# Side-chain swaps in a minibinder against ribosomal protein uL23

The target is bacterial uL23, a protein of the large ribosomal subunit.

Target sequence: MRLTNVIEKPIITEKGVHMTGMDRYVFKVSKAASKGAIANAVNDMFGVDVLDVRTMIIPGKKRRIRGAKGFMKTQGWKKAIVRVKSGQKIDMFSSLIGGEGKK

Starting design, a minibinder of 81 residues: HEEYRRLLRYAFLGGGIRAYYYEEEDGYIVVAVYSEKLRRTYYERVPPRRKGESLAAFLERLLDVQWEFKVRMLEDVRRAQ

Backbone model:
């Protein structure tokens, strides 16, 4: 199974940018991914201990269709909020956000 | 290079892959991803934060580039096996 089959991309939220001491990280994940699969993928990719995974389906939005009349509703996507062990951080996010967040 | 670039951030992405963010003299941010296994680097110059752009949107642009390079690098490693 390909590594990107579970975690599709990281997401930065407005709340996450303003938080100091990040312990929660947001990802766009495969709709088929279980919470266990998400936790394992995050652990494998980033070397952190995952304490909790929350998932939710974000419904699609109306979107202009290129060359077509009107709109088509985009496909929804699955959001995962991953909480890591106290004192750990996902370096990819924290290297960007945490530096400014600590000032 | 080191004389006119300022390293902003450095991250381990796992699997022998590292990311670097550095600012160049014109304010552009270079996002670079390097694989120790392949000795290969992907990089891109990303425009600085725009007027009216939220911090979250700006940081997501940087993270999207890093993520794309990480995913591409992981595929490259898989093909090399």
């Amino acid at each position: 199974m390909r590594l990107t089959n579970v975690i599709e991309k990281p997401i930065i939220t407005e709340k996450g940018v303003h938080m100091t001491g990040m312990d929660r990280y947001v990802f766009k994940v495969s709709k088929a991914a279980s919470k266990g699969a998400i936790a394992n993928a995050v652990n494998d990719m980033f070397g952190v201990d995952v304490l909790d995974v929350r998932t939710m389906i974000i419904p699609g939005k109306k979107r202009r269709i290129r060359g077509a009349k009107g709109f088509m509703k985009t496909q929804g996507w699955k959001k995962a909020i991953v909480r890591v062990k106290s004192g750990q951080k996902i370096d990819m996010f924290s290297s960007l956000i945490g530096g400014e967040g600590k000032k | 290079h080191e004389e006119y670039r300022r390293l902003l951030r450095y991250a381990f992405l796992g699997g022998g892959i590292r990311a670097y963010y550095y600012e160049e003299e014109d304010g552009y941010i270079v996002v670079a991803v390097y694989s120790e296994k392949l000795r290969r680097t992907y990089y891109e110059r990303v425009p600085p934060r725009r007027k009216g752009e939220s911090l979250a949107a700006f940081l997501e642009r940087l993270l999207d580039v890093q993520w794309e390079f990480k995913v591409r690098m992981l595929e490259d490693v898989r093909r090399a096996q």

The site on the target includes an extended stretch from Ile7 to Thr13, with Arg2 and Thr4 before it and Glu14 and Val17 after it. Helical segments contribute Met45, Phe46 and several residues from Asp91 to Ile97. The binder meets this surface mainly with a long helix and its first strand.

All structures and outcomes here are computed rather than measured, with each effect judged by comparing predicted interfaces. Each variant is built on and compared with the baseline, the best design so far.

## Tyr21 to Leu and Glu44 to Phe

Only variants predicted to improve binding are kept. Does Tyr21 to Leu with Glu44 to Phe qualify?

Prediction: It doesn't; modelled binding goes down.

In the starting design, binder Tyr21 rests against target Leu96, while binder Glu44 has no steady partner on the target. The variant cannot be placed reliably, so its contacts offer no explanation, and neither swap can be singled out.

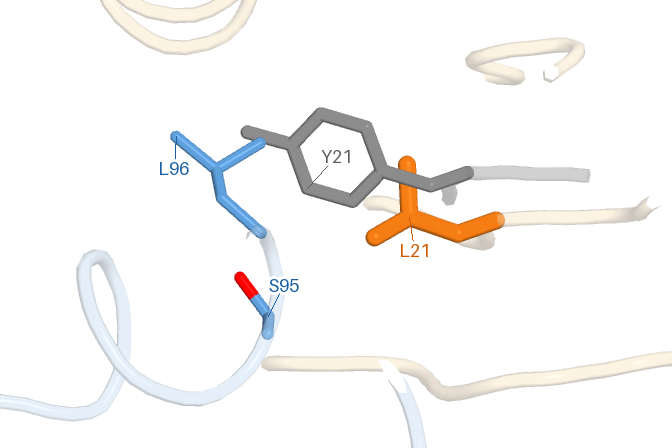
Tyr21 to Leu near target Ser95 and Leu96, with the old side chain gray, the new one orange and target residues blue. Throughout, dashed lines are the polar contacts of just the one model drawn; the text counts only contacts that most of the models share.

## Glu60 to Tyr

How does Glu60 to Tyr look for predicted binding?

Prediction: Poor; computed binding deteriorates.

Binder Glu60 forms a salt bridge with target Lys9 and lies against Ile12. Tyrosine removes the charge and adds a large ring that may not fit here, though the variant yields no trustworthy complex in which to check.

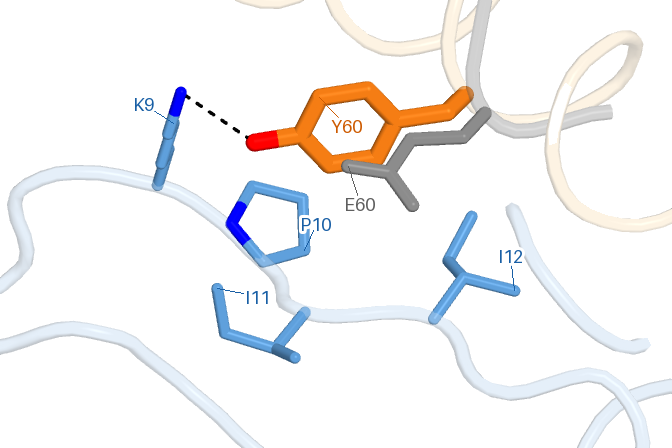
Glu60 to Tyr beside target Lys9, Pro10, Ile11 and Ile12.

## Glu60 to Gln

Which bin does Glu60 to Gln belong in: predicted stronger binder, weaker binder, or no change?

Prediction: Stronger binder, by a large computed margin.

The salt bridge to target Lys9 gives way to hydrogen bonds with the backbone of Pro10 and Ile12, plus packing against Ile11. Unlike a carboxylate, an amide can both donate and accept hydrogen bonds, which probably suits this exposed backbone. Elsewhere, binder Trp67 reaches target Phe46, and binder Arg9 loses its packing against Ser95. This variant becomes the baseline.

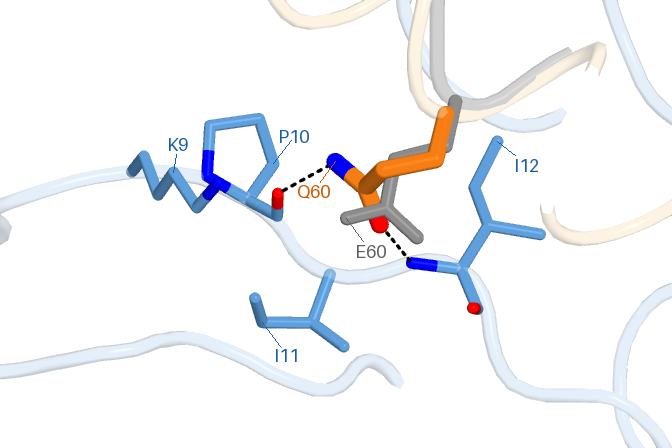
Glu60 to Gln with the target stretch from Lys9 to Ile12.

## Leu63 to Phe

Is Leu63 to Phe expected to improve, impair or maintain binding?

Prediction: It likely impairs binding severely.

Binder Leu63 sits on the helix among target Pro10, Ile12, Met92, Phe93 and Leu96. Phenylalanine touches the same residues, but its neighbours shift: binder Gln60 trades packing against Ile11 for Ile12, and binder Lys70 leaves Met92. The ring may be too bulky for this hydrophobic pocket.

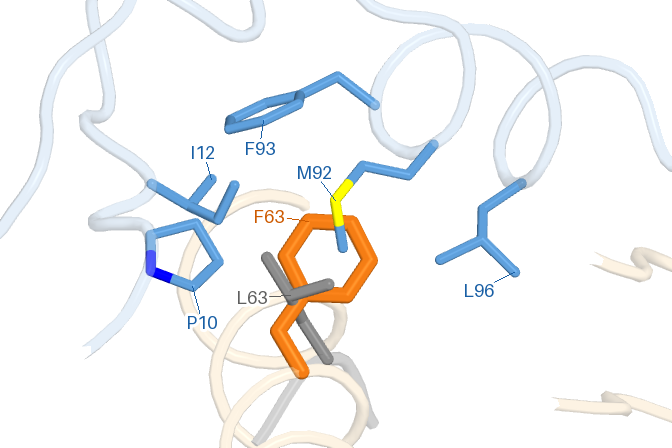
Leu63 to Phe among target Pro10, Ile12, Met92, Phe93 and Leu96.

## Phe12 to Asn and Tyr21 to Leu

Which label fits Phe12 to Asn with Tyr21 to Leu: beneficial, detrimental or neutral?

Prediction: Beneficial for modelled binding.

Binder position 12, on the first strand, keeps its backbone hydrogen bond to target Asp91. Leu21, on the second strand, only grazes target Leu96, and binder Gln66 loses its packing against Met92. These contacts don't explain the gain, and the credit belongs to the pair. Both swaps join Gln60 in the baseline.

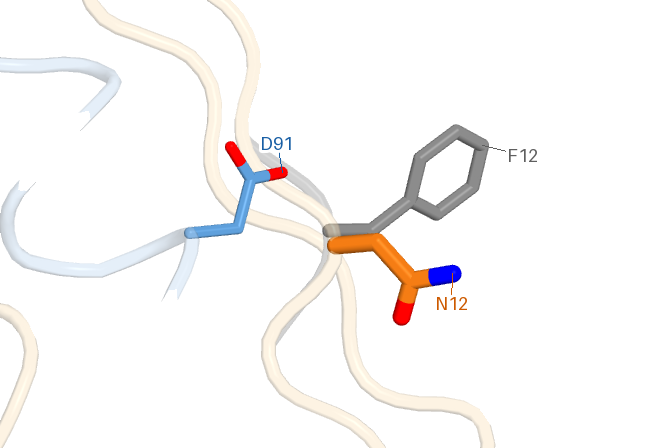
Phe12 to Asn beside target Asp91.

## Glu75 to Asp

If the budget covers only predicted gains in binding, does Glu75 to Asp qualify?

Prediction: It doesn't; computed binding is essentially flat.

Binder Glu75, late in the helix, forms a salt bridge with target Arg2. The shorter aspartate makes no lasting contact, which suggests that this bridge contributes little. The baseline keeps Glu75.

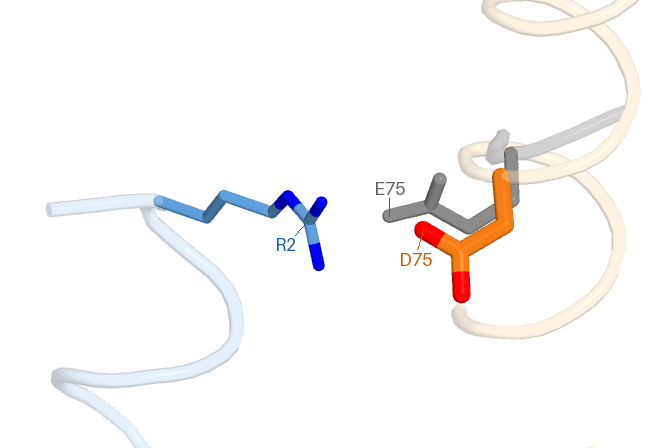
Glu75 to Asp near target Arg2.

## Gln60 to Leu and Lys70 to Glu

How does Gln60 to Leu with Lys70 to Glu look?

Prediction: Very poor; modelled binding deteriorates sharply.

Leucine's side chain cannot reproduce the hydrogen bonds from binder Gln60 to target Pro10 and Ile12. Glutamate reverses the charge of binder Lys70, which bonds to the backbone of target Met45 and lies against Met45 and Met92. Either change could hurt, but the variant has no dependable modelled arrangement to inspect.

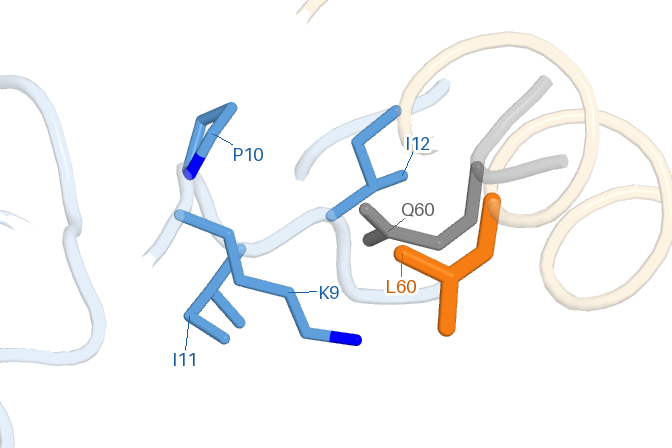
Gln60 to Leu beside target Lys9, Pro10, Ile11 and Ile12.

## Leu59 to Gln

Does Leu59 to Gln sort as a predicted stronger binder, a weaker binder, or no change?

Prediction: A weaker binder is expected.

Binder Leu59 only brushes target Ile12, Val17, Leu96 and Ile97. Glutamine packs against Ile12, Ser95 and Ile97 and hydrogen-bonds to Ser95. However, binder Arg9 loses its bond to the Ser95 backbone, and binder Ala11 and Leu63 part from Asp91 and Leu96, respectively. The new contacts seem to displace more useful ones.

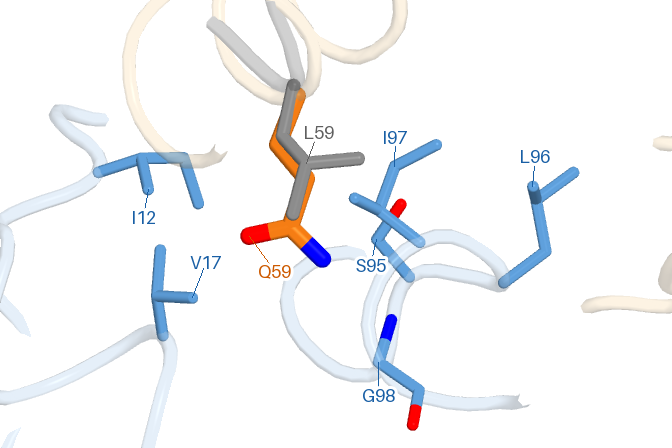
Leu59 to Gln among target Ile12, Val17, Ser95, Leu96 and Ile97.

## Ala56 to Ile and Gln66 to Leu

Would you expect Ala56 to Ile with Gln66 to Leu to improve, impair or maintain binding?

Prediction: The pair likely maintains it.

Binder Ile56 keeps the contact with target Glu14 and adds Ile12, while binder Leu66 settles against Met92 and Leu96. Meanwhile, binder Ser54 loses its hydrogen bond to Glu14, and binder Leu55 leaves Val17. Gains and losses may cancel, and neither swap is kept.

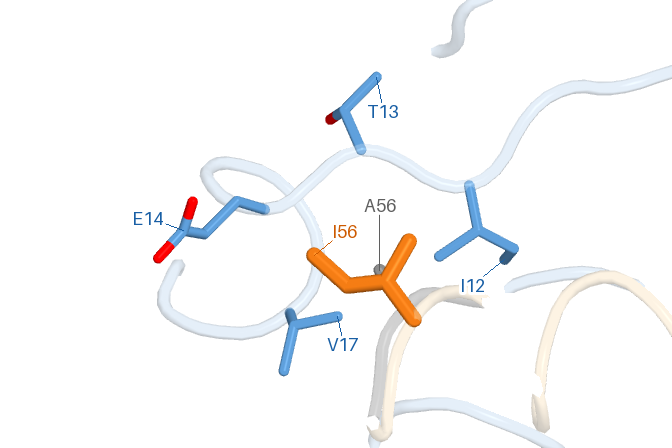
Ala56 to Ile near target Ile12, Thr13, Glu14 and Val17.

## Leu59 to Phe and Lys70 to Met

Is Leu59 to Phe with Lys70 to Met beneficial, detrimental or neutral?

Prediction: Detrimental to computed binding.

Binder Phe59 makes fuller contact with target Ile12, Val17 and Ile97. Binder Met70 still lies against Met45 and Met92 but lacks lysine's hydrogen bond to the Met45 backbone, and binder Leu74 loses touch with Met45. Those losses may matter, though the ring at 59 could also be responsible.

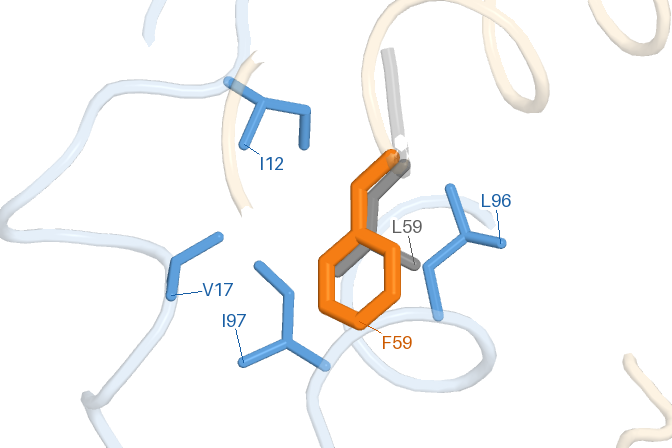
Leu59 to Phe among target Ile12, Val17, Leu96 and Ile97.

## Gln66 to His and Val71 to Tyr

A variant needs a predicted gain to earn its place. Does Gln66 to His with Val71 to Tyr qualify?

Prediction: It doesn't; modelled binding falls steeply.

Binder Val71 rests on target Thr4, whereas tyrosine hydrogen-bonds to the backbone of Thr4 and Ile7. Binder His66 packs against Met92. Yet binder Lys70 loses its hold on Met45, and binder Asn12 its backbone bond to Asp91, so accommodating the rings may disturb the wider interface.

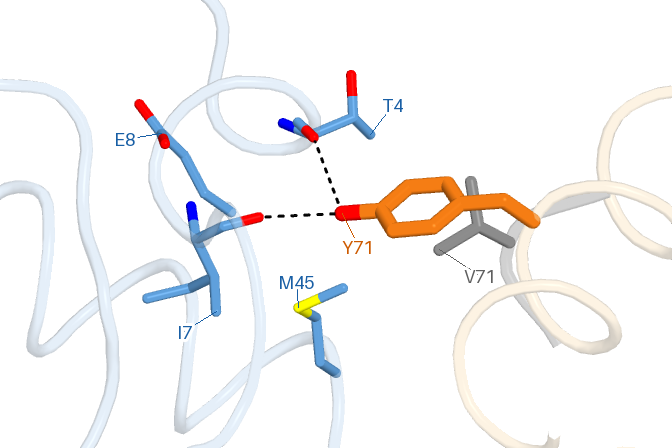
Val71 to Tyr near target Thr4, Ile7, Glu8 and Met45.

## Ala56 to Phe and Gln60 to Glu

What is the outlook for Ala56 to Phe with Gln60 to Glu?

Prediction: Very poor; computed binding is far weaker.

Binder Phe56 spreads over target Ile12, Thr13, Glu14 and Val17, while binder Ser54, Leu55 and Leu63 lose contacts. Binder Glu60 regains the Lys9 salt bridge but gives up the bonds to the target backbone. The result fits the earlier preference for glutamine, although Phe56 may share the blame.

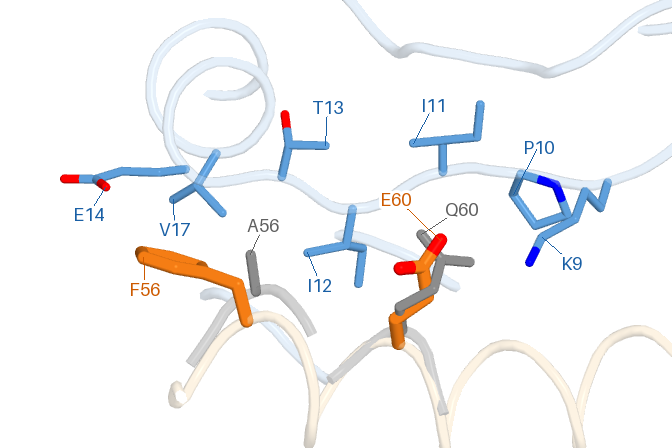
Ala56 to Phe and Gln60 to Glu beside target Lys9 through Glu14 and Val17.

## Leu63 to Phe, alongside Asn12 and Leu21

On the current baseline, where does Leu63 to Phe fall: predicted stronger binder, weaker binder, or no change?

Prediction: A much weaker binder in the model.

The ring again touches the same target residues as leucine. Binder Leu59 and Gln60 gain packing against Leu96 and Ile12, respectively, while binder Leu74 loses Met45. A large loss on both backgrounds supports the idea of a pocket with limited room.

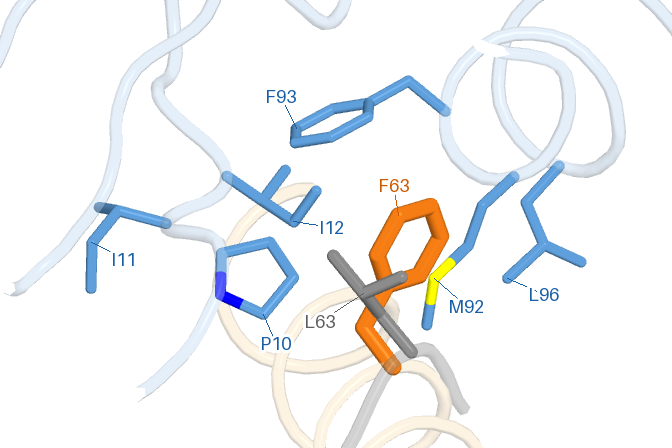
Leu63 to Phe with target Pro10, Ile11, Ile12, Met92, Phe93 and Leu96.

## Ala56 to Asn and Val71 to Lys

Is Ala56 to Asn with Val71 to Lys expected to improve, impair or maintain binding?

Prediction: The pair likely impairs it.

Binder Asn56 touches target Ile12 instead of Glu14, and binder Lys71 only skims Thr4 and Glu8. Binder Ser54, Leu55 and Leu74 also lose their contacts with Glu14, Val17 and Met45, respectively. Both ends of the helix appear to loosen, with each swap's share unknown.

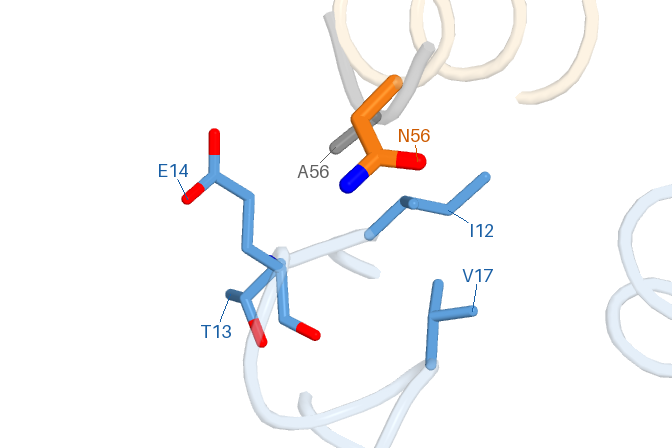
Ala56 to Asn near target Ile12, Thr13, Glu14 and Val17.

## Leu8 to Val and Leu55 to Arg

How would you label Leu8 to Val with Leu55 to Arg: beneficial, detrimental or neutral?

Prediction: Neutral for modelled binding.

At the start of the binder helix, Arg55 replaces packing against target Val17 with hydrogen bonds to the backbone of Val17 and Ile97, perhaps an even trade. Binder position 8, on the first strand, hardly engages the target with either side chain. The baseline stands.

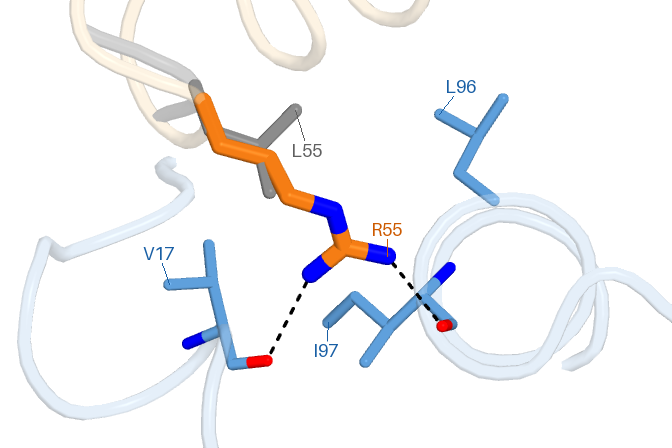
Leu55 to Arg near target Val17, Leu96 and Ile97.

## Leu59 to Met and Gln60 to Met

With room only for predicted improvements, does Leu59 to Met with Gln60 to Met qualify?

Prediction: It doesn't; computed binding drops a long way.

Binder Met59 meets target Leu96, and binder Met60 lies against Ile11 and Ile12 without glutamine's hydrogen bonds. Binder Lys70 and Leu74 both lose packing against Met45. Nonpolar contact probably cannot replace the amide's bonds, though this pair doesn't isolate that effect.

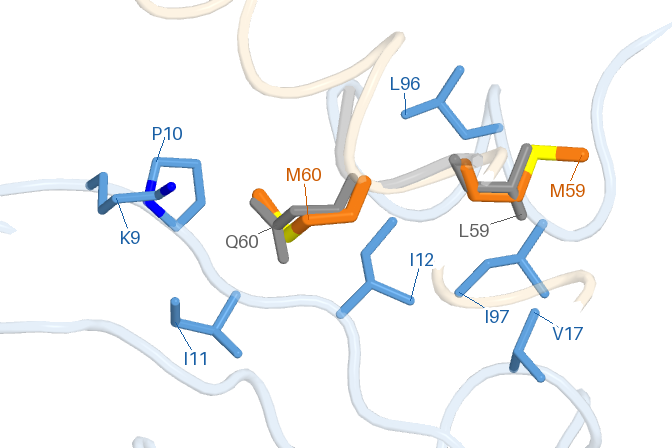
Leu59 to Met and Gln60 to Met with target Lys9 through Ile12, Val17, Leu96 and Ile97.

## Leu63 to Tyr

How does Leu63 to Tyr look for predicted binding?

Prediction: Very poor; modelled binding deteriorates greatly.

Binder Tyr63 hydrogen-bonds to the backbone of target Phe93 but loses Leu96. The binder's first strand also changes its contacts: Arg9 gains a salt bridge to target Asp91, while Ala11 and Asn12 let go of that residue. As with phenylalanine, the ring may crowd the pocket.

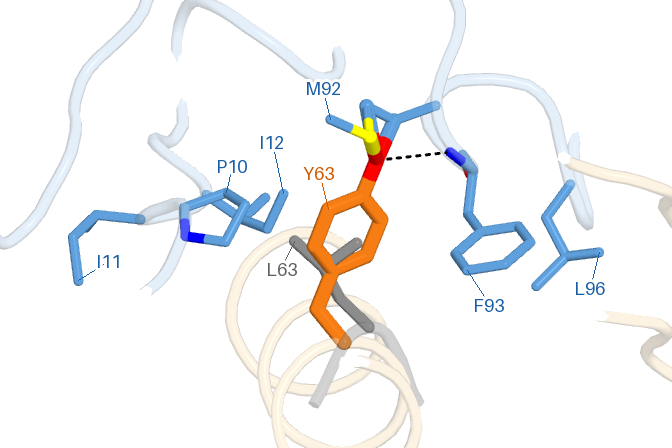
Leu63 to Tyr among target Pro10, Ile12, Met92, Phe93 and Leu96.

## Leu55 to Ile

Which bin suits Leu55 to Ile: predicted stronger binder, weaker binder, or no change?

Prediction: No appreciable change is expected.

Both binder side chains rest against target Val17. They are alike in size and hydrophobicity, and this contact seems indifferent to their branching. Leu55 stays.

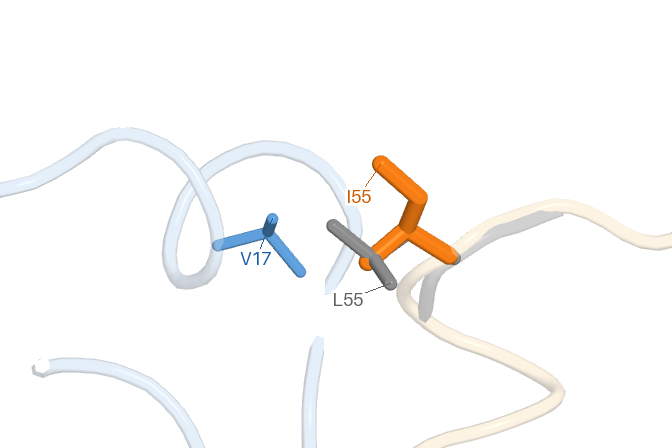
Leu55 to Ile beside target Val17.

## Leu13 to Tyr

Would you expect Leu13 to Tyr to improve, impair or maintain binding?

Prediction: It likely impairs binding.

Binder Leu13 packs against target Met92. Tyrosine keeps that contact and reaches Asp91, but binder Ala11 loses its packing there and binder Asn12 its backbone hydrogen bond. The larger side chain may nudge the strand out of position.

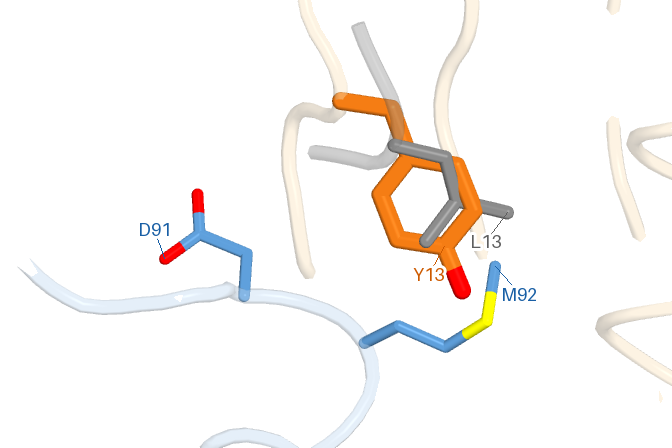
Leu13 to Tyr beside target Asp91 and Met92.

## Glu60 to Gln, Phe12 to Asn and Tyr21 to Leu together

The best design overall carries these three swaps and is predicted to bind far better than the start.

Final sequence: HEEYRRLLRYANLGGGIRAYLYEEEDGYIVVAVYSEKLRRTYYERVPPRRKGESLAAFLQRLLDVQWEFKVRMLEDVRRAQ

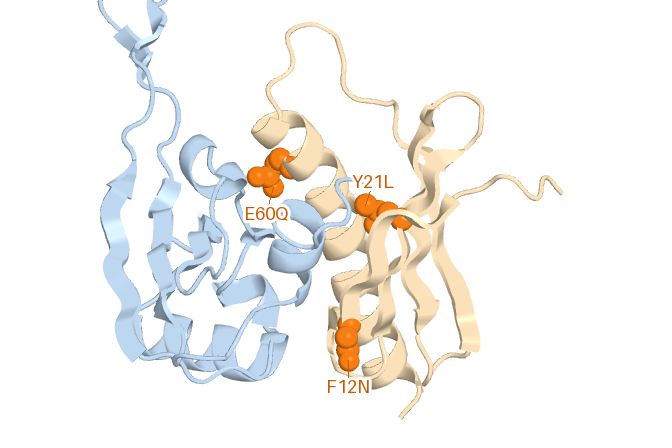
The whole final complex, with the target pale blue, the binder pale orange and the side chains that differ from the start as orange spheres.

## What this target wants from a binder

The predictions favor glutamine at binder position 60, where its amide bonds to the backbone of target Pro10 and Ile12. Glutamate and tyrosine fare worse, as do the paired variants carrying leucine or methionine. At position 63 they favor leucine, seated among target Pro10, Ile12, Met92, Phe93 and Leu96, where both aromatic replacements are very costly.

Further along the binder helix, Trp67 spans target Ile7 to Pro10, Met45, Phe46 and Met92, and binder Asp64 pairs with Lys9. Neither is varied, so their value is inferred from contacts alone. The predictions also favor keeping leucine at binder positions 13 and 59. Support for Lys70, Val71, Asn12 and Leu21 comes only from paired swaps, while positions 55 and 75 appear tolerant.

The changes to avoid, by these predictions, are those that add local contacts while disturbing established ones, especially the binder strand's hold on target Asp91 and the helix's hold on Met45 and the Pro10 to Ile12 backbone.